The target is a bacterial VRR-NUC domain-containing protein.

Target sequence: MAKLHSDLVQKSIKYLNSLPKSNFFPYSPGPYGRRAVSDIVGCYRSRFVAVEIKIGKDTLSSLQKRFIRKAQEADGFGRACWSIEEVRQFVKDINTKLEPTTAFRLST

Starting nanobody, numbered sequentially along the chain like the target: QVQLVESGGGLVQPRGSLRLSCAASGFISDIFFMSWYRQAPGKEREMVSTIIIGLDFANYSDSVKGRFTISRDNAKNTVYLHMNSLKPEDTAVYYCNALAPGNEPWGQGTQVTVSS

This is the structural model for those sequences.
Amino acid sequence: MAKLHSDLVQKSIKYLNSLPKSNFFPYSPGPYGRRAVSDIVGCYRSRFVAVEIKIGKDTLSSLQKRFIRKAQEADGFGRACWSIEEVRQFVKDINTKLEPTTAFRLST
Amino acid sequence: QVQLVESGGGLVQPRGSLRLSCAASGFISDIFFMSWYRQAPGKEREMVSTIIIGLDFANYSDSVKGRFTISRDNAKNTVYLHMNSLKPEDTAVYYCNALAPGNEPWGQGTQVTVSS
Repeated sequence: MAKLHSDLVQKSIKYLNSLPKSNFFPYSPGPYGRRAVSDIVGCYRSRFVAVEIKIGKDTLSSLQKRFIRKAQEADGFGRACWSIEEVRQFVKDINTKLEPTTAFRLST
Repeated sequence: QVQLVESGGGLVQPRGSLRLSCAASGFISDIFFMSWYRQAPGKEREMVSTIIIGLDFANYSDSVKGRFTISRDNAKNTVYLHMNSLKPEDTAVYYCNALAPGNEPWGQGTQVTVSS
């Protein structure tokens, strides 16, 4: 569990930092020790982005939910992700939200 | 837990400037966000600016970009809202808010009035 979590965090940071206009790091809690509020934080296209990495059946804690809500209230983004594919999908969803387009309104 | 004390509101002329302060006390090392919100009469409270603690990153609502700046004095555990080029539509009660593990405190608010 800890190795799987650590491996996914590392893989996700590498991917996220490969994006243009991005800067991501592992979140460092305050001097009272590590707090599991978000695993990865940074900015992407001038917006705050938070990613919580989950393994297996793990879910968001109440503090992690509040952190993600505050990120969204600050005109940023936050999401829990269980795989690198979900991290990639999160970035795609951010891109869709930030780009003005009418193409997705056409029926197919 | 974390408590917030706001100051610096007042009456100011259009195109004037004002600096609001939000001093944090308690378990201040655990604060994740510090934000300014405002509420004008008859409107809902809206986010004005947010600083993410531990990152060199701040965000602003579109209505204040280029005119307002949020900054932090780590030594005093204080966040400032530097308001420039003020307009009558900036008239509101300004609230400071934080997110910490134990609570999400709000200040009591400080009135900013931009007169014509």

Every structure here, and every gain, loss or lack of change, is a computational estimate rather than a measurement.

## Position 30

What comes of serine in place of the binder's Asp30, a CDR1 residue that only grazes the target's Tyr32?

Predicted affinity falls sharply, and the starting design is kept. The variant cannot be placed reliably on the target, and the aspartate's slight contact does not explain so large a loss.

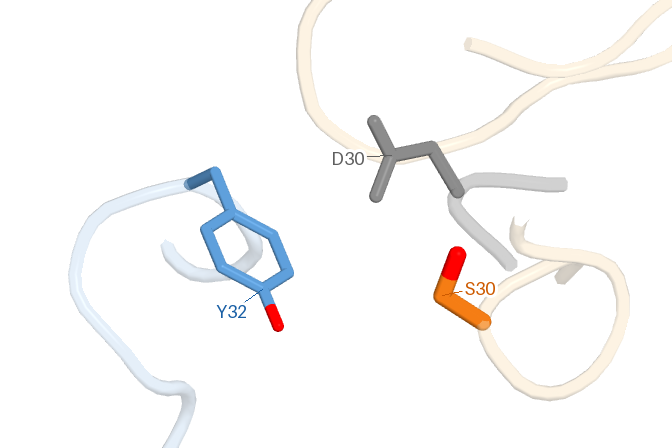
Serine (orange) in place of the binder's Asp30 (gray), with the target's Tyr32 (blue). Only one of the repeated predictions is pictured each time, with dashes for its possible hydrogen bonds; only those that persist from model to model count as bonds in the text.

## Position 32

The binder's Phe32 rests against the target's Tyr27, Val37 and Phe67. What does tyrosine do in its place?

This design is a better predicted binder, and the substitution is carried forward. The ring now meets the target's Arg34, Val37, Leu63 and Phe67, and the tyrosine hydrogen-bonds to the target backbone at Arg35. The backbone of the binder's Ile53 also gains a hydrogen bond to target Tyr27. Tyrosine probably suits this site by keeping aromatic packing while offering a hydroxyl to its polar edge.

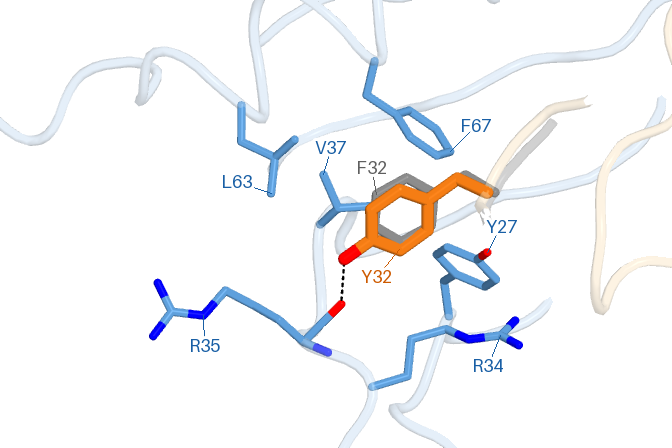
Tyrosine in place of binder Phe32, among target Tyr27, Arg34, Arg35, Val37, Leu63 and Phe67.

## Positions 55 and 101

In CDR2, Leu55 touches the target's Phe25, Val41 and Phe48, while in CDR3 the Pro101 backbone hydrogen-bonds to target Arg66. What about phenylalanine in place of Leu55 and glutamate in place of Pro101?

Predicted affinity rises, and both substitutions are kept. Phe55 retains leucine's partners and adds target Gly42, plausibly covering these hydrophobic strands more fully. Glu101 forms salt bridges with target Arg34 and Arg35 and touches Leu63, though the binder's Tyr32 loses its Arg34 contact. Either substitution could account for the gain.

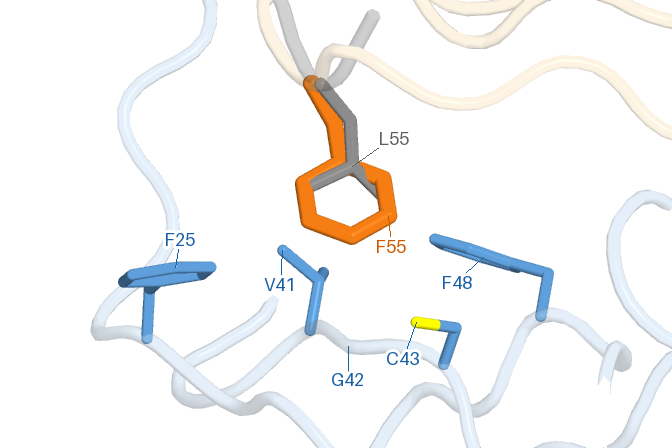
Phenylalanine in place of binder Leu55, beside target Phe25, Val41, Gly42, Cys43 and Phe48.

## Positions 30, 32 and 33

The binder's Asp30 now has a backbone hydrogen bond to target Tyr32 and a salt bridge to Arg34. Its own Tyr32 touches target Tyr27, Val37, Leu63 and Phe67, and its Phe33 touches target Phe48, Phe67, Lys70 and Ala71. How does it fare with arginine in place of both Asp30 and Tyr32, and tryptophan in place of Phe33?

It is expected to be a much weaker binder than the best design so far. No dependable binding arrangement emerges. Charge on a hydrophobic patch, repulsion from target Arg34 or an oversized ring could each contribute.

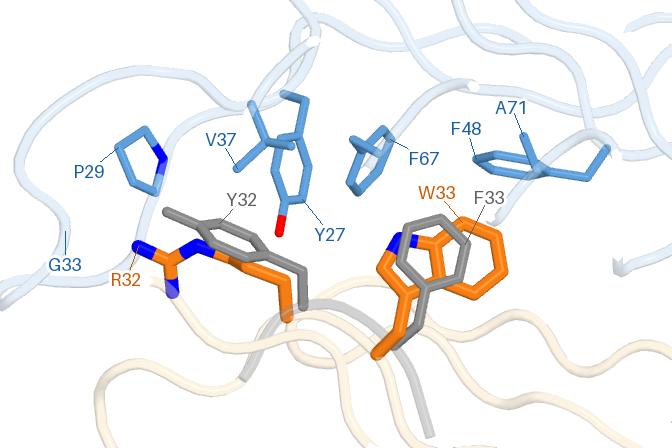
Arginine and tryptophan in place of binder Tyr32 and Phe33, near target Tyr27, Val37, Phe48 and Phe67.

## Positions 55 and 59

The binder's Phe55 covers target Phe25, Val41, Gly42 and Phe48, and its Asn59 hydrogen-bonds to the target backbone at Ala74. What follows from glycine in place of Phe55 and glutamine in place of Asn59?

The result is a far poorer predicted binder and is set aside. Its position on the target is uncertain. Removing the ring probably leaves the hydrophobic strands uncovered, although the longer glutamine may also matter.

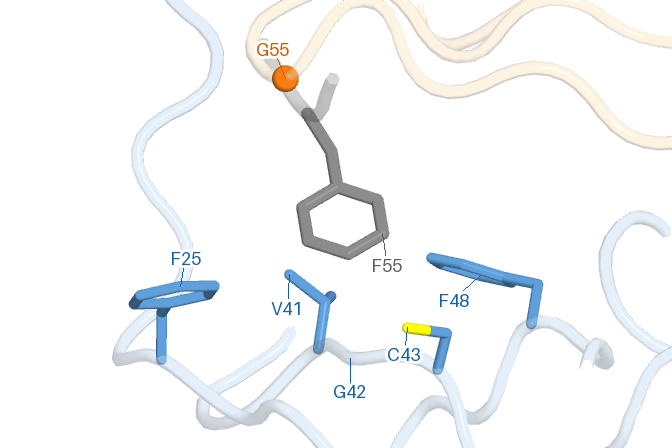
Glycine in place of binder Phe55, laid onto the earlier pose beside target Phe25, Val41 and Phe48.

## Position 59

What is the effect of tryptophan in place of the binder's Asn59, the hydrogen-bond partner of the target's Ala74 backbone?

Predicted affinity falls, so asparagine stays. The tryptophan lies against target Phe48 and Ala74 without making the hydrogen bond. In this setting, the added packing apparently fails to repay that loss.

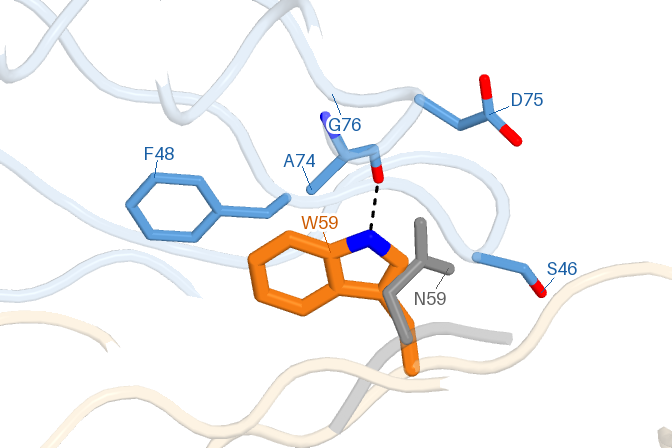
Tryptophan in place of binder Asn59, near target Phe48, Ala74 and Asp75.

## Positions 32, 54 and 101

The binder's Tyr32 touches target Tyr27, Val37, Leu63 and Phe67, its Gly54 skims the target loop from Tyr27 to Gly30, and its Glu101 pairs with target Arg34 and Arg35 and touches Leu63. What happens with phenylalanine in place of Tyr32, alanine in place of Gly54 and proline in place of Glu101?

Predicted affinity drops steeply, and none is kept. The modelled complex is unreliable. Restoring two starting residues removes polar groups, and alanine may crowd the target loop, but these effects cannot be separated.

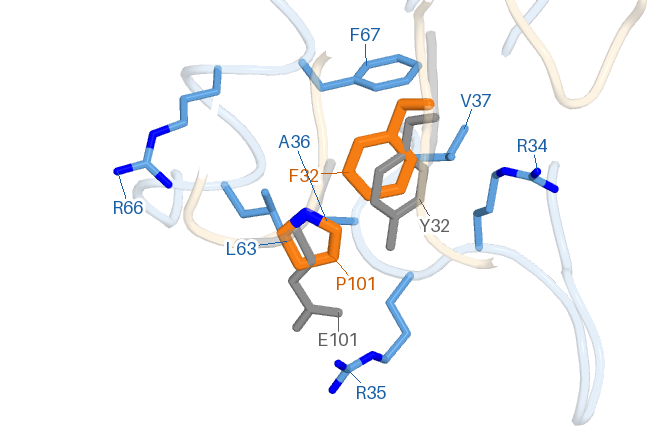
Phenylalanine and proline in place of binder Tyr32 and Glu101, with target Arg34, Arg35, Leu63 and Phe67.

## Positions 52, 58 and 59

In CDR2, Ile52 touches target Phe48, Ala58 has no lasting target contact, and Asn59 bonds to the target's Ala74 backbone. What about valine in place of Ile52, threonine in place of Ala58 and tryptophan in place of Asn59?

This is expected to be a stronger binder and becomes the best design so far. Val52 still meets Phe48, while Trp59 both touches and hydrogen-bonds to target Asp75 and Ala74, the latter through the target backbone. The binder's Thr50 loses contact with Ala74. Since tryptophan alone fares worse, one or both companion substitutions probably help it settle differently.

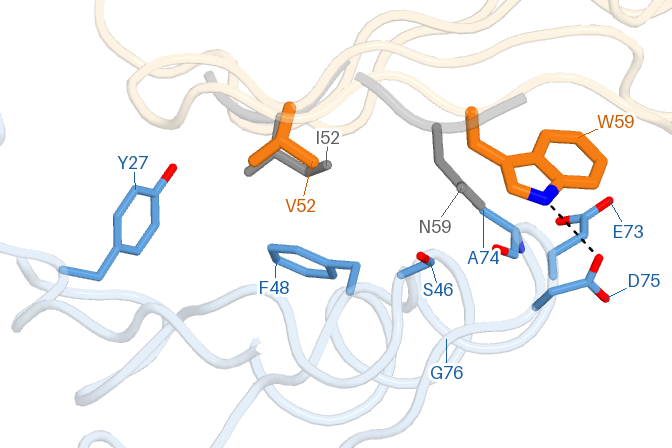
Tryptophan and valine in place of binder Asn59 and Ile52, with target Tyr27, Phe48, Ala74 and Asp75.

## Positions 32 and 53

The binder's Tyr32 sits against target Tyr27, Val37, Leu63 and Phe67, and its Ile53 backbone bonds to that same Tyr27. How do lysine in place of Tyr32 and methionine in place of Ile53 compare?

They give a poorer predicted binder and are dropped. Met53 keeps the backbone bond, but Lys32 reaches only target Val37 and Phe67, and the binder's Phe33 loses target Ala71. A flexible, charged chain probably fills this site less well than a ring, though methionine may share the blame.

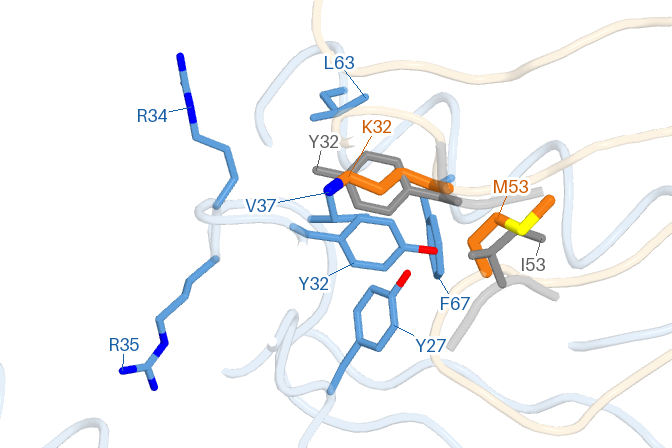
Lysine and methionine in place of binder Tyr32 and Ile53, near target Tyr27, Val37, Leu63 and Phe67.

## Position 55

What does leucine do in place of the binder's Phe55, whose ring spans target Phe25, Val41, Gly42 and Phe48?

Predicted affinity falls a long way, and phenylalanine stays. Leu55 touches only target Tyr27 and Val41, while the binder's Tyr32 picks up target Arg34. This single substitution isolates the value of Phe55, whose broad, flat ring seems to fit the strand surface better than a branched chain.

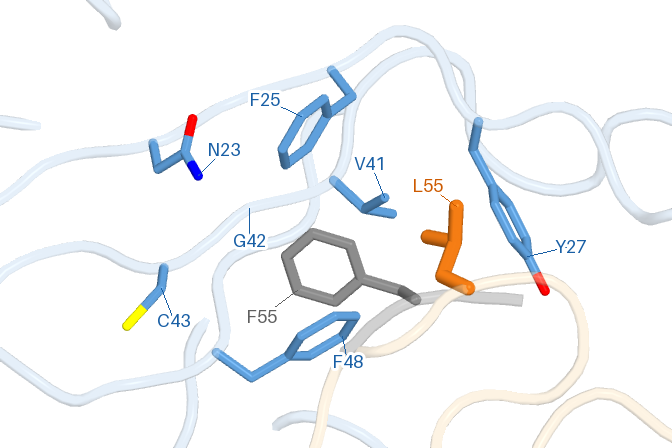
Leucine in place of binder Phe55, with target Phe25, Tyr27, Val41, Gly42 and Phe48.

## Positions 30 and 57

The binder's Asp30 here brushes target Arg34, and its Phe57 lies on target Cys43, Arg47 and Phe48. What comes of glutamine in place of Asp30 and isoleucine in place of Phe57?

A much weaker binder is expected, so neither is retained. Gln30 has no lasting contact, and Ile57 meets target Phe25, Gly42 and Phe48. The binder's Phe55 loses the latter two, and its Ile53 loses the bond to target Tyr27. New contacts from binder Ser29, Ile31 and Tyr32 to target Arg34 do not compensate. Disrupted CDR2 packing is a plausible cause, though neither substitution is tested alone.

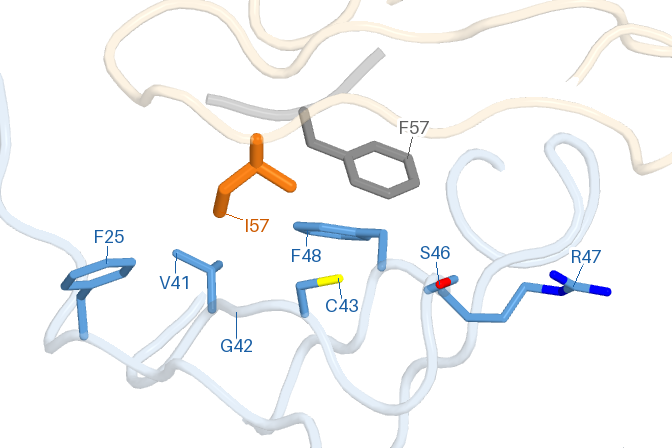
Isoleucine in place of binder Phe57, among target Phe25, Gly42, Cys43, Arg47 and Phe48.

## Position 56

What happens with glycine in place of Asp56, a CDR2 residue with no consistent target contact?

Predicted affinity rises, making this the best design so far. Gly56 makes no consistent contact either, but the binder's Val52 now reaches target Tyr27. Greater backbone freedom, or the removal of a charge, may help the loop seat its hydrophobic residues.

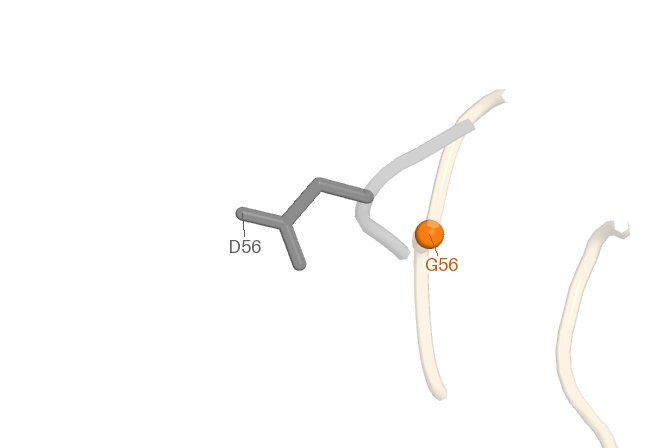
Glycine in place of binder Asp56, with no target residue close enough to be drawn.

## Positions 29, 33 and 54

The binder's Ser29 grazes target Tyr32, its Phe33 nestles among target Phe48, Phe67, Lys70 and Ala71, and its Gly54 skims target Ser28 and Pro29. What about aspartate in place of Ser29, with tyrosine in place of both Phe33 and Gly54?

The design is a far poorer predicted binder and goes no further. It has no trustworthy placement on the target. A hydroxyl may be unwelcome in the largely nonpolar site of Phe33, or position 54 may lack room for a ring.

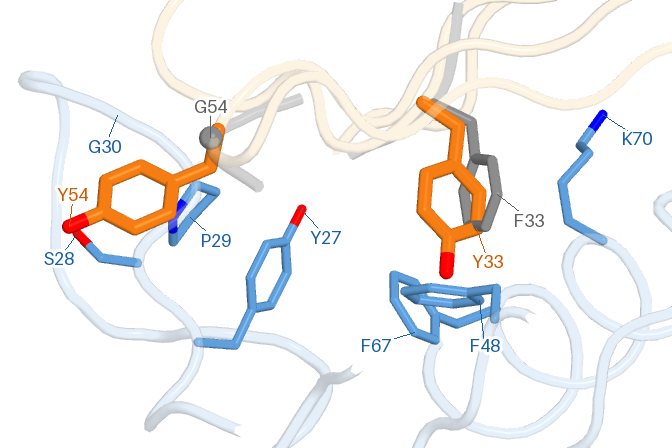
Tyrosines in place of binder Phe33 and Gly54, laid onto the earlier pose near target Ser28, Pro29, Phe48 and Phe67.

## Position 30 again

The binder's Asp30 now touches target Tyr32 and Gly33 and hydrogen-bonds to the latter's backbone. What does isoleucine do in its place?

Predicted affinity is about unchanged, and aspartate stays. Ile30 leans on target Pro29 and Tyr32, perhaps trading the hydrogen bond for comparable nonpolar contact. A negative charge therefore seems dispensable here, which leaves the loss with serine unexplained.

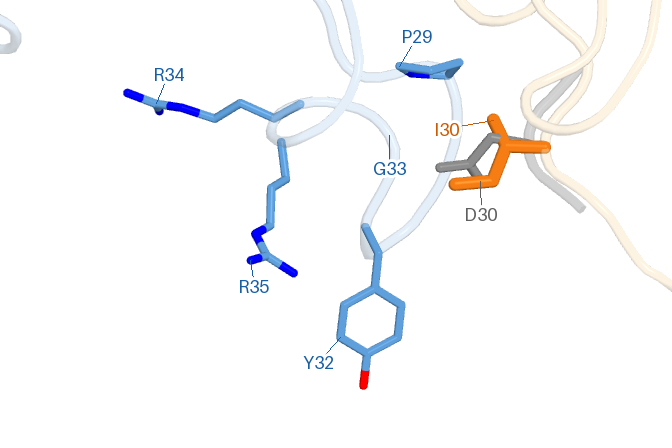
Isoleucine in place of binder Asp30, beside target Pro29, Tyr32 and Gly33.

## Positions 31 and 59

The binder's Ile31 lightly contacts target Tyr27 and Pro29, while its Trp59 touches and hydrogen-bonds to target Ala74 and Asp75. How do phenylalanine in place of Ile31 and leucine in place of Trp59 fare?

Predicted affinity falls sharply, and both are discarded. Phe31 only brushes target Arg34, and Leu59 touches target Phe48 and Ala74 without hydrogen bonds. The binder's Phe55 and Phe57 gain contacts, but its Tyr32 loses target Pro29 and a backbone bond to target Tyr27. Leucine's lack of a polar group and a disturbed CDR1 may both contribute.

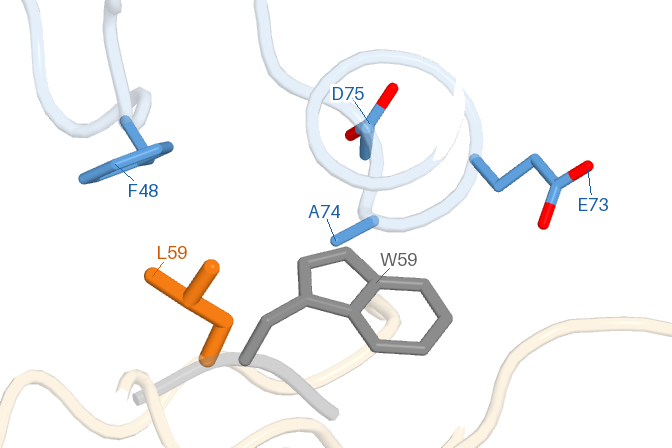
Leucine in place of binder Trp59, with target Phe48, Glu73, Ala74 and Asp75.

## Positions 32, 55 and 101

The binder's Tyr32 touches target Tyr27, Pro29, Val37, Leu63 and Phe67, its Phe55 covers target Phe25, Val41, Gly42 and Phe48, and its Glu101 now only grazes target Leu63. What follows from phenylalanine in place of Tyr32, isoleucine in place of Phe55 and glycine in place of Glu101?

This is expected to be a far weaker binder than the best design so far. Phe32 gains target Arg34 but loses Val37 and Leu63, Ile55 meets only target Tyr27, and Gly101 scarcely reaches the target. The binder's Trp59 also loses its bond to target Asp75. Uncovered strands are a likely contributor, as with leucine at position 55.

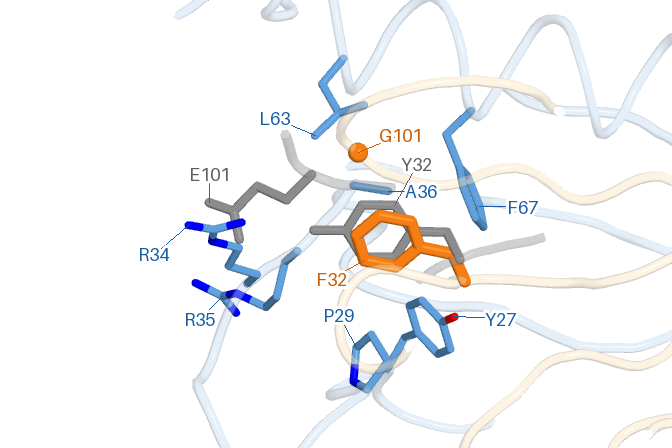
Phenylalanine and glycine in place of binder Tyr32 and Glu101, near target Tyr27, Pro29, Arg34, Leu63 and Phe67.

## Positions 33 and 59

The binder's Phe33 sits among target Phe48, Phe67, Lys70 and Ala71, and its Trp59 bonds to target Ala74 and Asp75. What about glutamate in place of Phe33 and asparagine in place of Trp59?

The pair makes a much poorer predicted binder and is not kept. No convincing complex is modelled. Burying a carboxylate among aromatic rings is probably costly despite the nearby lysine, and losing tryptophan may add to the cost.

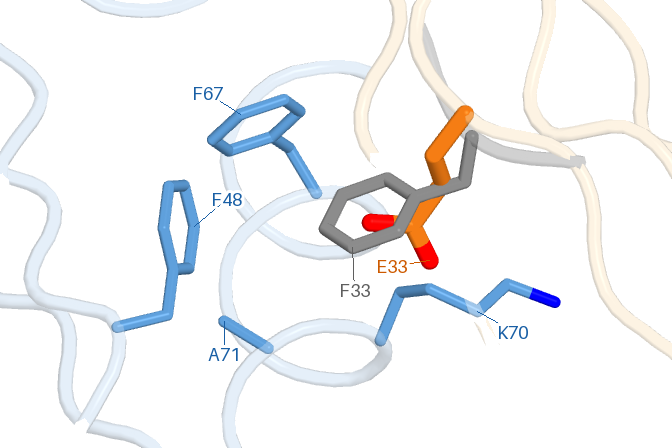
Glutamate in place of binder Phe33, laid onto the earlier pose among target Phe48, Phe67, Lys70 and Ala71.

## Positions 32 and 59

The binder's Tyr32 bonds through its backbone to target Tyr27 and also touches Pro29, Val37, Leu63 and Phe67, while its Trp59 holds target Ala74 and Asp75. What happens with phenylalanine in place of Tyr32 and asparagine in place of Trp59?

Predicted affinity falls, so the best design so far stands. The binder shifts on the target, with Phe32 touching only target Tyr27, Val37 and Phe67, and Asn59 bonding to the target's Glu73 backbone. Binder Ser35 and Thr50 gain contacts as Tyr37, Met47 and Val52 lose some. The smaller side chains may together allow a less snug fit.

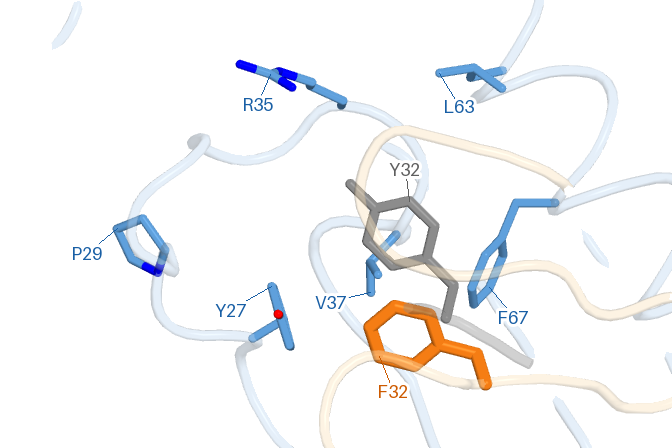
Phenylalanine in place of binder Tyr32, with target Tyr27, Pro29, Val37, Leu63 and Phe67.

## Positions 99 and 104

In CDR3, Leu99 rests on target Arg66 and Phe67, and Glu104 forms a salt bridge with target Lys70. What comes of isoleucine in place of Leu99 and phenylalanine in place of Glu104?

A far weaker binder is expected, and neither substitution is kept. How it would sit on the target is unclear. Phenylalanine cannot replace the charge pairing, and isoleucine's branching may fit the target helix poorly.

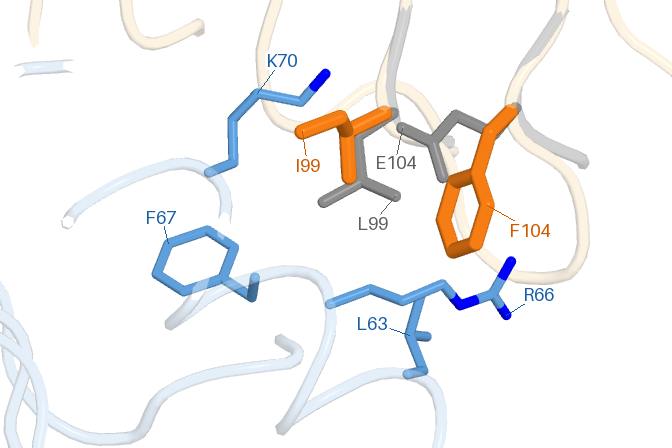
Isoleucine and phenylalanine in place of binder Leu99 and Glu104, laid onto the earlier pose beside target Arg66, Phe67 and Lys70.

## What the predictions favor

The best design overall is the one that introduces Gly56, and it is a far better predicted binder than the start. It also carries Tyr32, Val52, Phe55, Thr58, Trp59 and Glu101.

Its sequence: QVQLVESGGGLVQPRGSLRLSCAASGFISDIYFMSWYRQAPGKEREMVSTIVIGFGFTWYSDSVKGRFTISRDNAKNTVYLHMNSLKPEDTAVYYCNALAEGNEPWGQGTQVTVSS

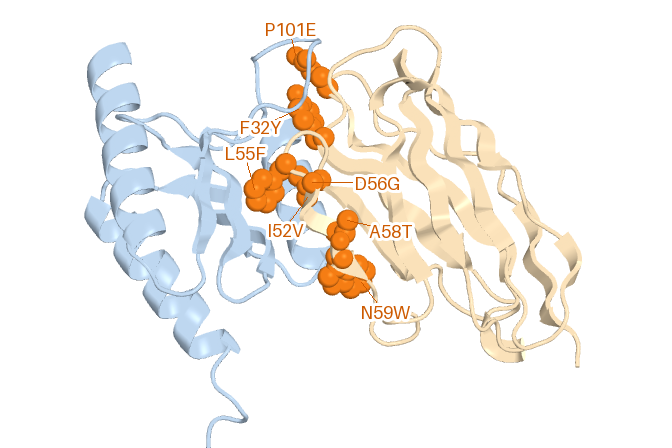
The whole final complex, with the target pale blue, the binder pale orange and side chains that differ from the start as orange spheres.

The predictions favor aromatic side chains over the target's hydrophobic strands and neighbouring helix. On the binder, that means phenylalanines at 33, 55 and 57 around target Phe48, and tyrosine at 32 against target Tyr27, Val37, Leu63 and Phe67. Single substitutions support Tyr32 and Phe55, whereas Phe33 and Phe57 are only changed alongside other residues.

Polar partners complete the modelled interface. The binder's Tyr37, Asn97 and Glu104 engage target Lys70, with its Leu99 lying along the same helix. Binder Trp59 bonds to target Ala74 and Asp75, but is favored in company with Val52 and Thr58 and not when introduced alone. Glycine at 56 appears to help indirectly, and binder position 30 accepts aspartate or isoleucine, though serine fares badly.

The predictions argue against replacing the binder's rings with smaller or charged side chains. Designs that enlarge its Gly54 or Phe33, or change Leu99 and Glu104 together, also fare much worse, although those losses cannot be assigned to any single substitution.